# A minibinder against a bacterial DUF6984 protein

The target was a bacterial DUF6984 domain-containing protein. Its binding site spanned several strands and nearby loops, mixing acidic, polar and hydrophobic side chains.

Target sequence: MELNRKPTNQEVKLITLLLDKSGLSFPDDWYKKLLVCQINDGEMRSLHLFPEGKIIENRSFGEQISEYQFKDSDGVDVIVSLNIDDNGELFELDIWKTNFEKLIQLPD

Starting minibinder, 72 residues: NSVDEAIRRYILESAELIEKYKNDKEFLEKKWEELKELWDFVEKNPEVSEEVKELHIRAMKRARNLLRYKFQ

Backbone model:
């Protein structure tokens, strides 16, 4: 069963916003070979990130490099964090809906 | 009034305790559950200011991150 996929346009837009907020430099074409896998987190739509199409297991969280807060369609605050691993590679897009319910809609 | 100030004081104390006991997983798990339970009351309570609600979110975020990434 294939769990990894290319990110949707909405997902790329959200990660781009968070990369811009980080102030860090990443290649302009970071998204072209990126694979993502949705995390089983109650349908909040968090993603494991696999840069350069490389599925590497046993990666460790390094740090959060940016954060963005928006309100879901039901008015509930959602906090999005972009995380890198301990080698500086894109690791995770963490989406936390603060009432722990599933995410209704990604921001435009 | 007293509801907003009581919640503010509790959240600020909780934030300090989270940092003091950031290496204590069982304490953090208990504090996380306390903050989540309180959030059910606070989130849409008009007597609680937006500033205090944001402090609450920040405390929860810190505890969540410690539990999620420090103790794997």
């Amino acid at each position: 069963m294939e769990l990894n996929r290319k990110p949707t346009n909405q997902e790329v837009k959200l990660i781009t916003l968070l990369l811009d907020k980080s102030g860090l430099s990443f290649p302009d074409d970071w998204y072209k070979k990126l694979l993502v896998c949705q995390i089983n987190d109650g349908e909040m739509r968090s993603l494991h990130l696999f840069p350069e199409g490389k599925i590497i297991e046993n990666r460790s969280f390094g740090e959060q490099i940016s954060e963005y807060q928006f309100k879901d369609s039901d008015g509930v605050d959602v906090i999005v964090s972009l995380n890198i691993d301990d080698n500086g590679e894109l690791f995770e897009l963490d989406i936390w809906k603060t009432n722990f319910e599933k995410l209704i809609q990604l921001p435009d | 009034n007293s509801v907003d100030e009581a919640i503010r004081r509790y959240i600020l104390e909780s934030a300090e305790l989270i940092e003091k006991y950031k290496n204590d997983k069982e304490f953090l798990e208990k504090k996380w559950e306390e903050l989540k339970e309180l959030w059910d009351f606070v989130e849409k309570n008009p007597e609680v200011s937006e500033e205090v609600k944001e402090l609450h979110i920040r405390a929860m975020k810190r505890a969540r991150n410690l539990l999620r990434y420090k103790f794997q």

At the start, helix 3 of the binder lay across the target's Ile79 and Trp96 and reached its acidic Glu67, Glu92 and Asp94. Helix 2 met a target loop at Phe100.

All structures were computer models, and effects on binding were predicted by scoring them rather than measured. Each mutant carried one edit to the current lead, the best binder up to that point, and was compared with it.

## The basic side chains of helix 3

K61R was predicted to weaken binding greatly. The binder's Lys61 had hydrogen-bonded to the target's Gln64 and Ser81, formed a salt bridge with Glu67, and lain against Glu67, Ile79 and Trp96. The mutant could not be placed reliably on the target, so its contacts offered no explanation.

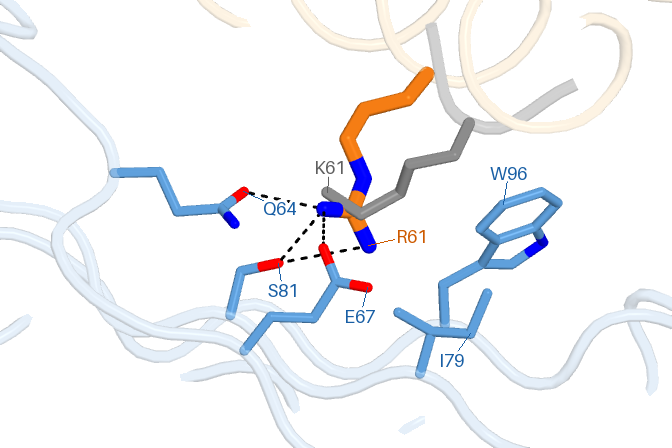
K61R, with the old side chain gray, the new one orange, and target residues Gln64, Glu67, Ile79, Ser81 and Trp96 blue. Only one of the repeated predictions is pictured each time, with dashes for its possible hydrogen bonds; a bond that most other predictions lack is treated as absent in the text.

The R68F mutant was far inferior by the score. The binder's Arg68 had formed salt bridges with the target's Glu92 and Asp94, whereas phenylalanine found no lasting partner. Other contacts shifted both ways, but the likely cost was removing a positive charge beside two carboxylates.

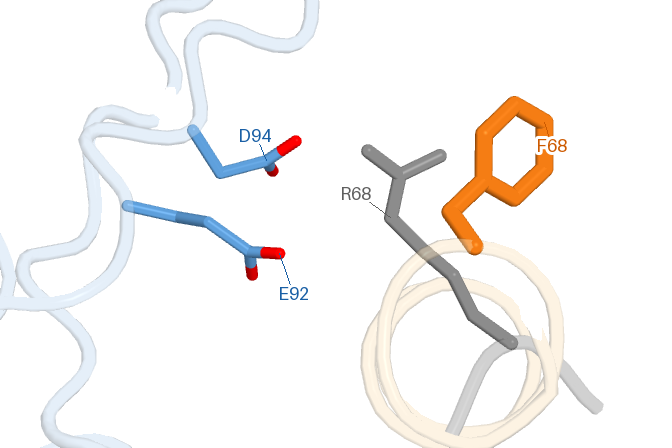
R68F beside target residues Glu92 and Asp94.

With R64I, the binder was predicted to bind much more weakly. Its Arg64 had paired with the target's Asp94 and rested on Trp96. Short, branched isoleucine lacks both the reach and the charge for that double role, a plausible cause, although the mutant gave no trustworthy pose. The starting design remained the current lead.

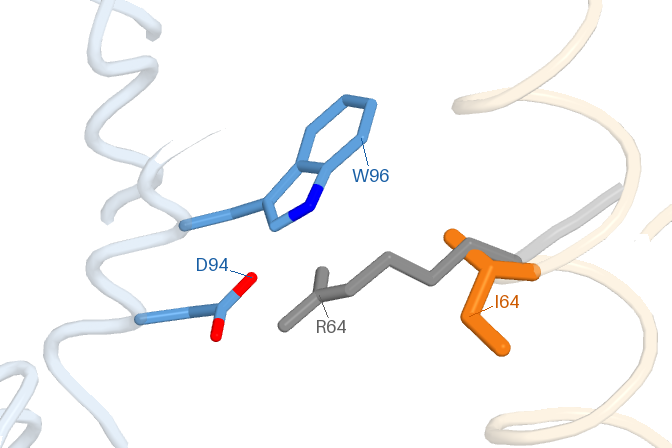
R64I laid onto the earlier design's pose, with target residues Asp94 and Trp96.

## Around the target's Trp96 and the adjoining loop

W39Y was predicted to strengthen binding and was carried forward. On binder helix 2, Trp39 had only grazed the target's Thr98, while tyrosine settled against both Thr98 and Asn99. The binder's Met60 also gained contact with the target's Phe100, so the smaller ring may have allowed a closer fit to this loop.

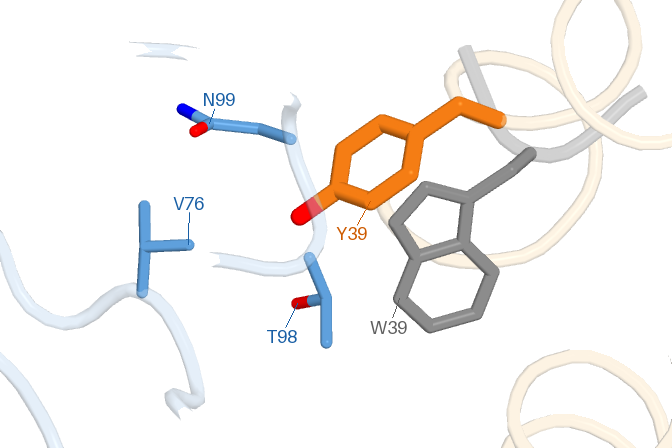
W39Y with target residues Val76, Thr98 and Asn99.

By the score, M60F was far inferior to the new lead. Met60, on binder helix 3, had touched the target's Trp96 and Phe100, and no dependable pose emerged with phenylalanine. A flexible methionine may fit beside these rings where a rigid aromatic cannot, though there were no contacts to confirm this.

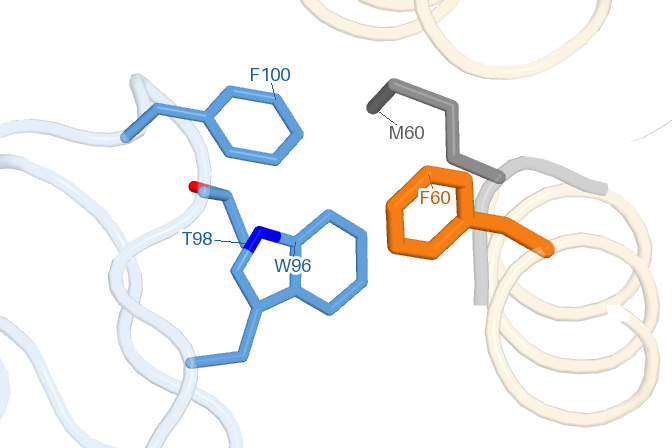
M60F among target residues Trp96, Thr98 and Phe100.

## Polar positions along helix 3

N65H left predicted binding about the same and was not kept. The binder's Asn65 had brushed the target's Gln64 and Asp94, and histidine leaned on Phe61 instead. Meanwhile, the binder's Lys61 lost its hydrogen bond to the target's Ser81, perhaps offsetting the new contact.

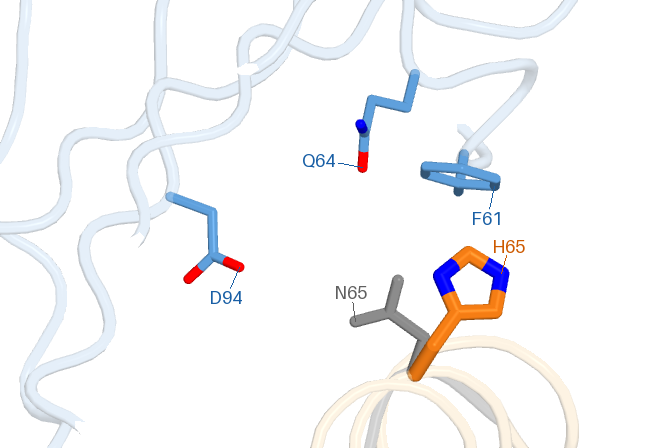
N65H with target residues Phe61, Gln64 and Asp94.

The E54D mutant was roughly level by the score, so the current lead stood. The binder's Glu54 had only just reached the target's Gln69, and the shorter aspartate kept the charge but made no regular contact. Apparently there had been little to lose.

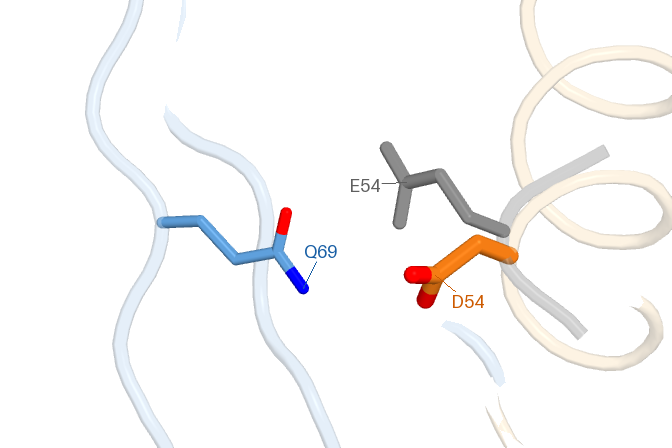
E54D near target residue Gln69.

The E54Q mutant was predicted to bind more tightly and became the current lead. Glutamine keeps glutamate's length but ends in a neutral amide, and it turned the marginal contact with the target's Gln69 into a hydrogen bond. That bond, or the removal of a negative charge near an acidic surface, may have outweighed two other shifts: the binder's Glu50 came close to the target's Asp77, and the binder's Met60 lost contact with the target's Phe100.

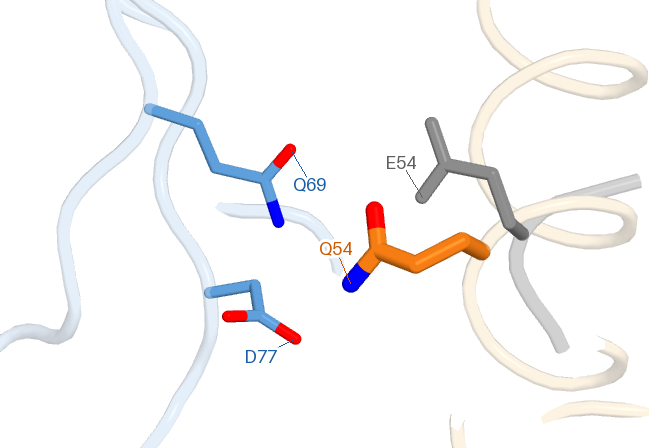
E54Q near target residues Gln69 and Asp77.

K61R, tried on this new background, was again predicted to weaken binding sharply. Arginine kept lysine's hydrogen bonds to the target's Gln64 and Ser81 and its packing against Ile79 and Trp96. It even made a salt bridge to the target's Glu67, which this lead lacked. The contacts did not explain the result, a reminder that a well-connected side chain need not make a better design.

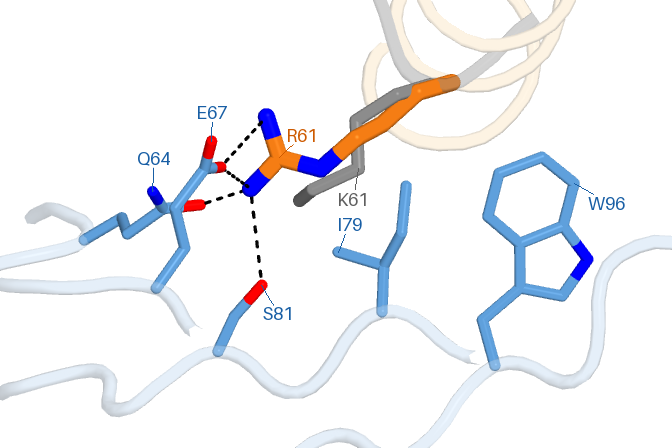
K61R with target residues Gln64, Glu67, Ile79, Ser81 and Trp96.

## The target-facing side of helix 2

K36Y gave a mutant that was far inferior by the score. The binder's Lys36 had lain against the target's Phe100. Tyrosine preserved that contact, packed against the target's Asn99 and hydrogen-bonded to its backbone, so here too the visible changes did not account for the outcome.

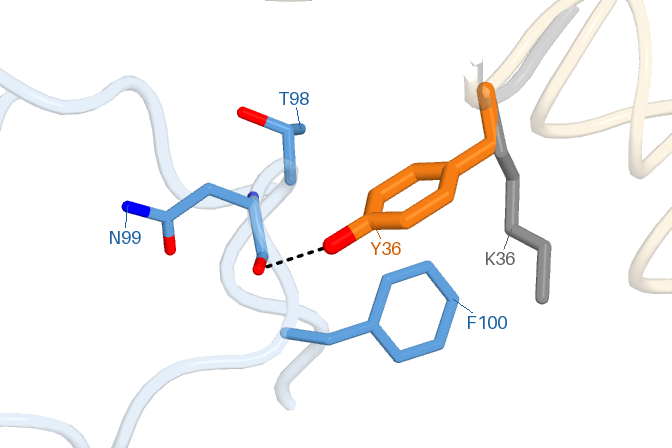
K36Y beside target residues Thr98, Asn99 and Phe100.

Predicted binding hardly changed with E43A, which was set aside. The binder's Glu43 had sat near the target's Asp77, and alanine removed this pairing of negative charges without adding a contact. Any repulsion was probably mild, as it often is when water screens the charges.

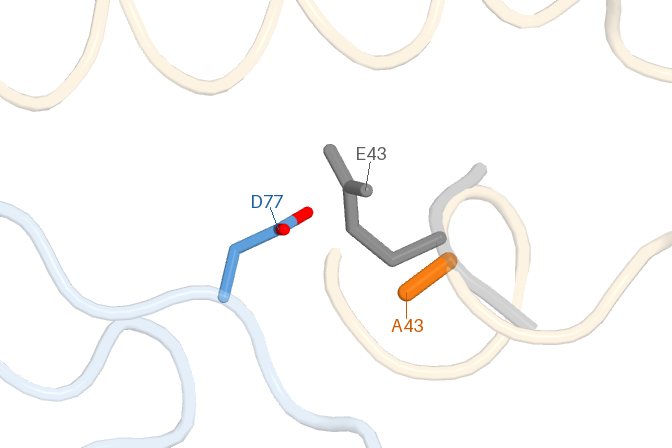
E43A near target residue Asp77.

## Toward the two ends of helix 3

Q54S was predicted to weaken binding. The binder's Gln54 had hydrogen-bonded to the target's Gln69, while serine made no persistent contact. Since serine is also neutral, glutamine's advantage over glutamate seemed to involve its reach and amide group, beyond simply losing a charge.

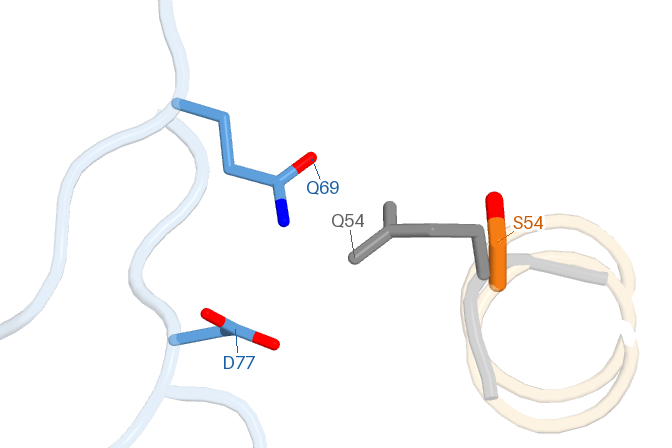
Q54S with target residues Gln69 and Asp77.

The Y69N mutant was predicted to bind far more weakly. The binder's Tyr69 had packed against the target's Phe61 and Glu92 and hydrogen-bonded to Asn83 and Glu92. Asparagine retained only the Phe61 contact, presumably being too short to reach the polar partners. The current lead still carried just W39Y and E54Q.

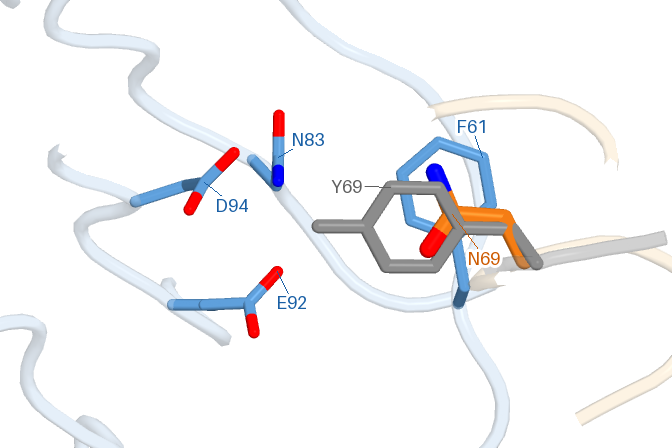
Y69N among target residues Phe61, Asn83, Glu92 and Asp94.

## The central patch and the supporting helices

W32L was superior by the score and joined the current lead. Like tryptophan, leucine on binder helix 2 rested against the target's Phe100. The binder's Arg64 now reached that ring too, and its Arg68 gained a salt bridge to the target's Asp41. Hydrogen bonds from the binder's Gln54 to the target's Gln69 and from its Lys61 to the target's Ser81 disappeared. The smaller side chain may have let the binder settle into a better overall position.

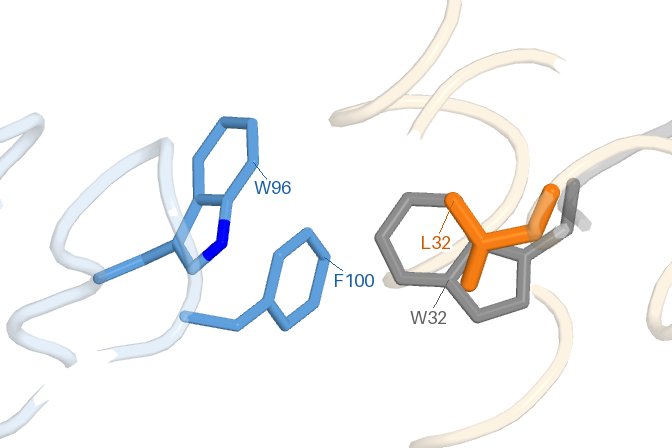
W32L beside target residues Trp96 and Phe100.

A large weakening of binding was predicted for K61V. Valine still touched the target's Ile79 and Trp96 but lost lysine's hydrogen bond to Gln64 and salt bridge to Glu67, and the binder's Ile57 lost some packing. Hydrophobic contact alone seemed insufficient here, while the arginine mutants suggested that even charge and hydrogen bonds were not enough without lysine's shape.

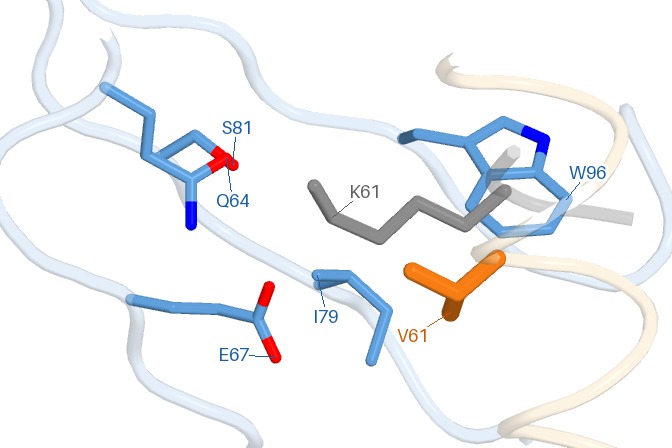
K61V with target residues Gln64, Glu67, Ile79, Ser81 and Trp96.

I11A made no appreciable difference by the score and was not retained. Neither isoleucine nor alanine at this position on binder helix 1 engaged the target. A few contacts changed elsewhere, including a new hydrogen bond from the binder's Tyr39 to the target's Thr98, with no evident net effect.

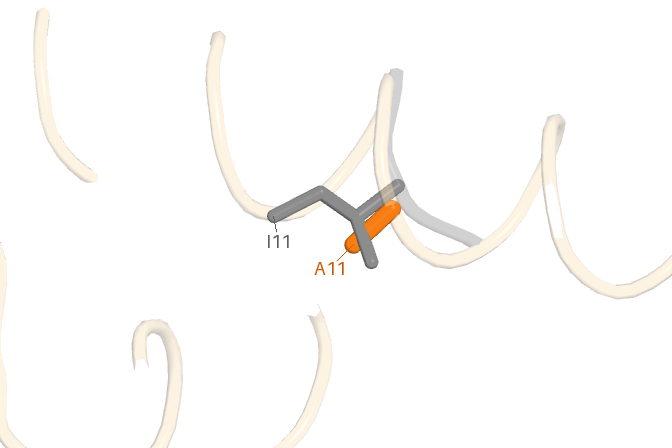
I11A, with no target residue close enough to be drawn.

With R64S, predicted binding was much weaker. Serine replaced none of arginine's contacts with the target's Asp94, Trp96 and Phe100, and the binder's Leu32, Lys61 and Arg68 each lost an interaction too. Together with R64I, this suggested that the position needed a long, positive side chain able to meet both an acid and aromatic rings.

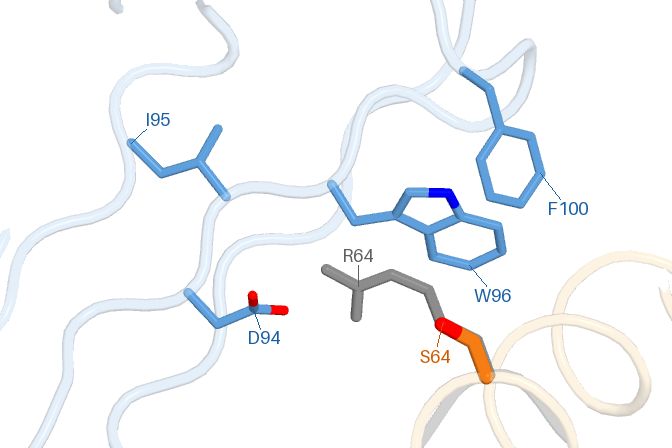
R64S among target residues Asp94, Ile95, Trp96 and Phe100.

The I57T mutant was predicted to bind about as tightly as the current lead, which stayed in place. The binder's Ile57 had contacted the target's Asp77, Ile79, Trp96 and Thr98, whereas threonine touched only Trp96. The contacts left it unclear why losing this packing mattered so little.

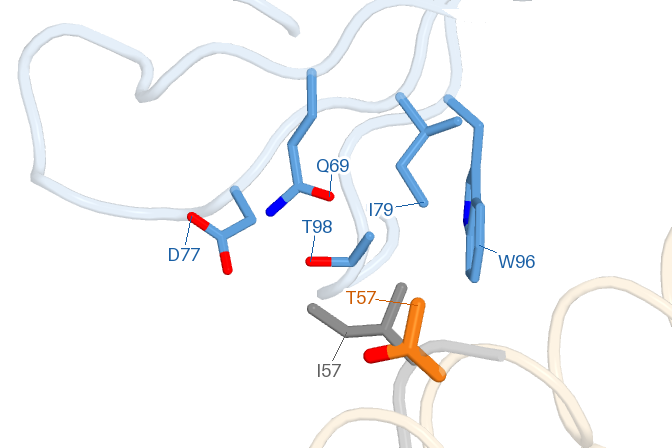
I57T with target residues Gln69, Asp77, Ile79, Trp96 and Thr98.

## The whole interface

The best design in the series combined W32L, W39Y and E54Q. It was far superior to the start by the score, and its interface was modelled with confidence.

Final sequence: NSVDEAIRRYILESAELIEKYKNDKEFLEKKLEELKELYDFVEKNPEVSEEVKQLHIRAMKRARNLLRYKFQ

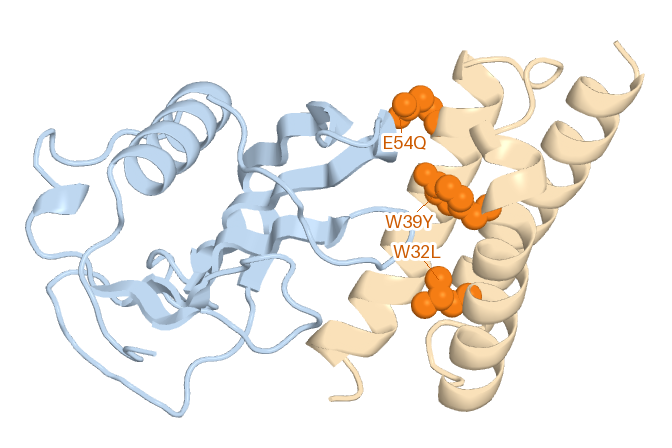
The final complex, with the target pale blue, the binder pale orange, and side chains that differ from the start as orange spheres.

The predictions favored a binder whose helix 3 met the target's acids with positive charges while covering its Trp96. On the binder, that meant lysine specifically at 61, facing the target's Gln64 and Glu67; arginine at 64, spanning its Asp94 and aromatic rings; and arginine at 68, among its Asp41, Glu92 and Asp94. The binder's flexible Met60 supplied packing, and its Tyr69 combined an aromatic surface with a far-reaching hydroxyl.

Against the target's Thr98 to Phe100 loop, the preferred binder residues were Leu32 and Tyr39, both smaller than the tryptophans they replaced, along with Lys36. Glutamine did best at binder position 54, although its hydrogen bond did not persist in the final model. Binder positions 11, 43, 57 and 65 tolerated the single edit tried at each.

The predictions argued against removing the binder's positive charges at 61, 64 or 68, shortening Gln54 or Tyr69, and placing tyrosine at 36 or phenylalanine at 60. They also argued against treating arginine as interchangeable with lysine at 61, even when the modelled contacts looked at least as good.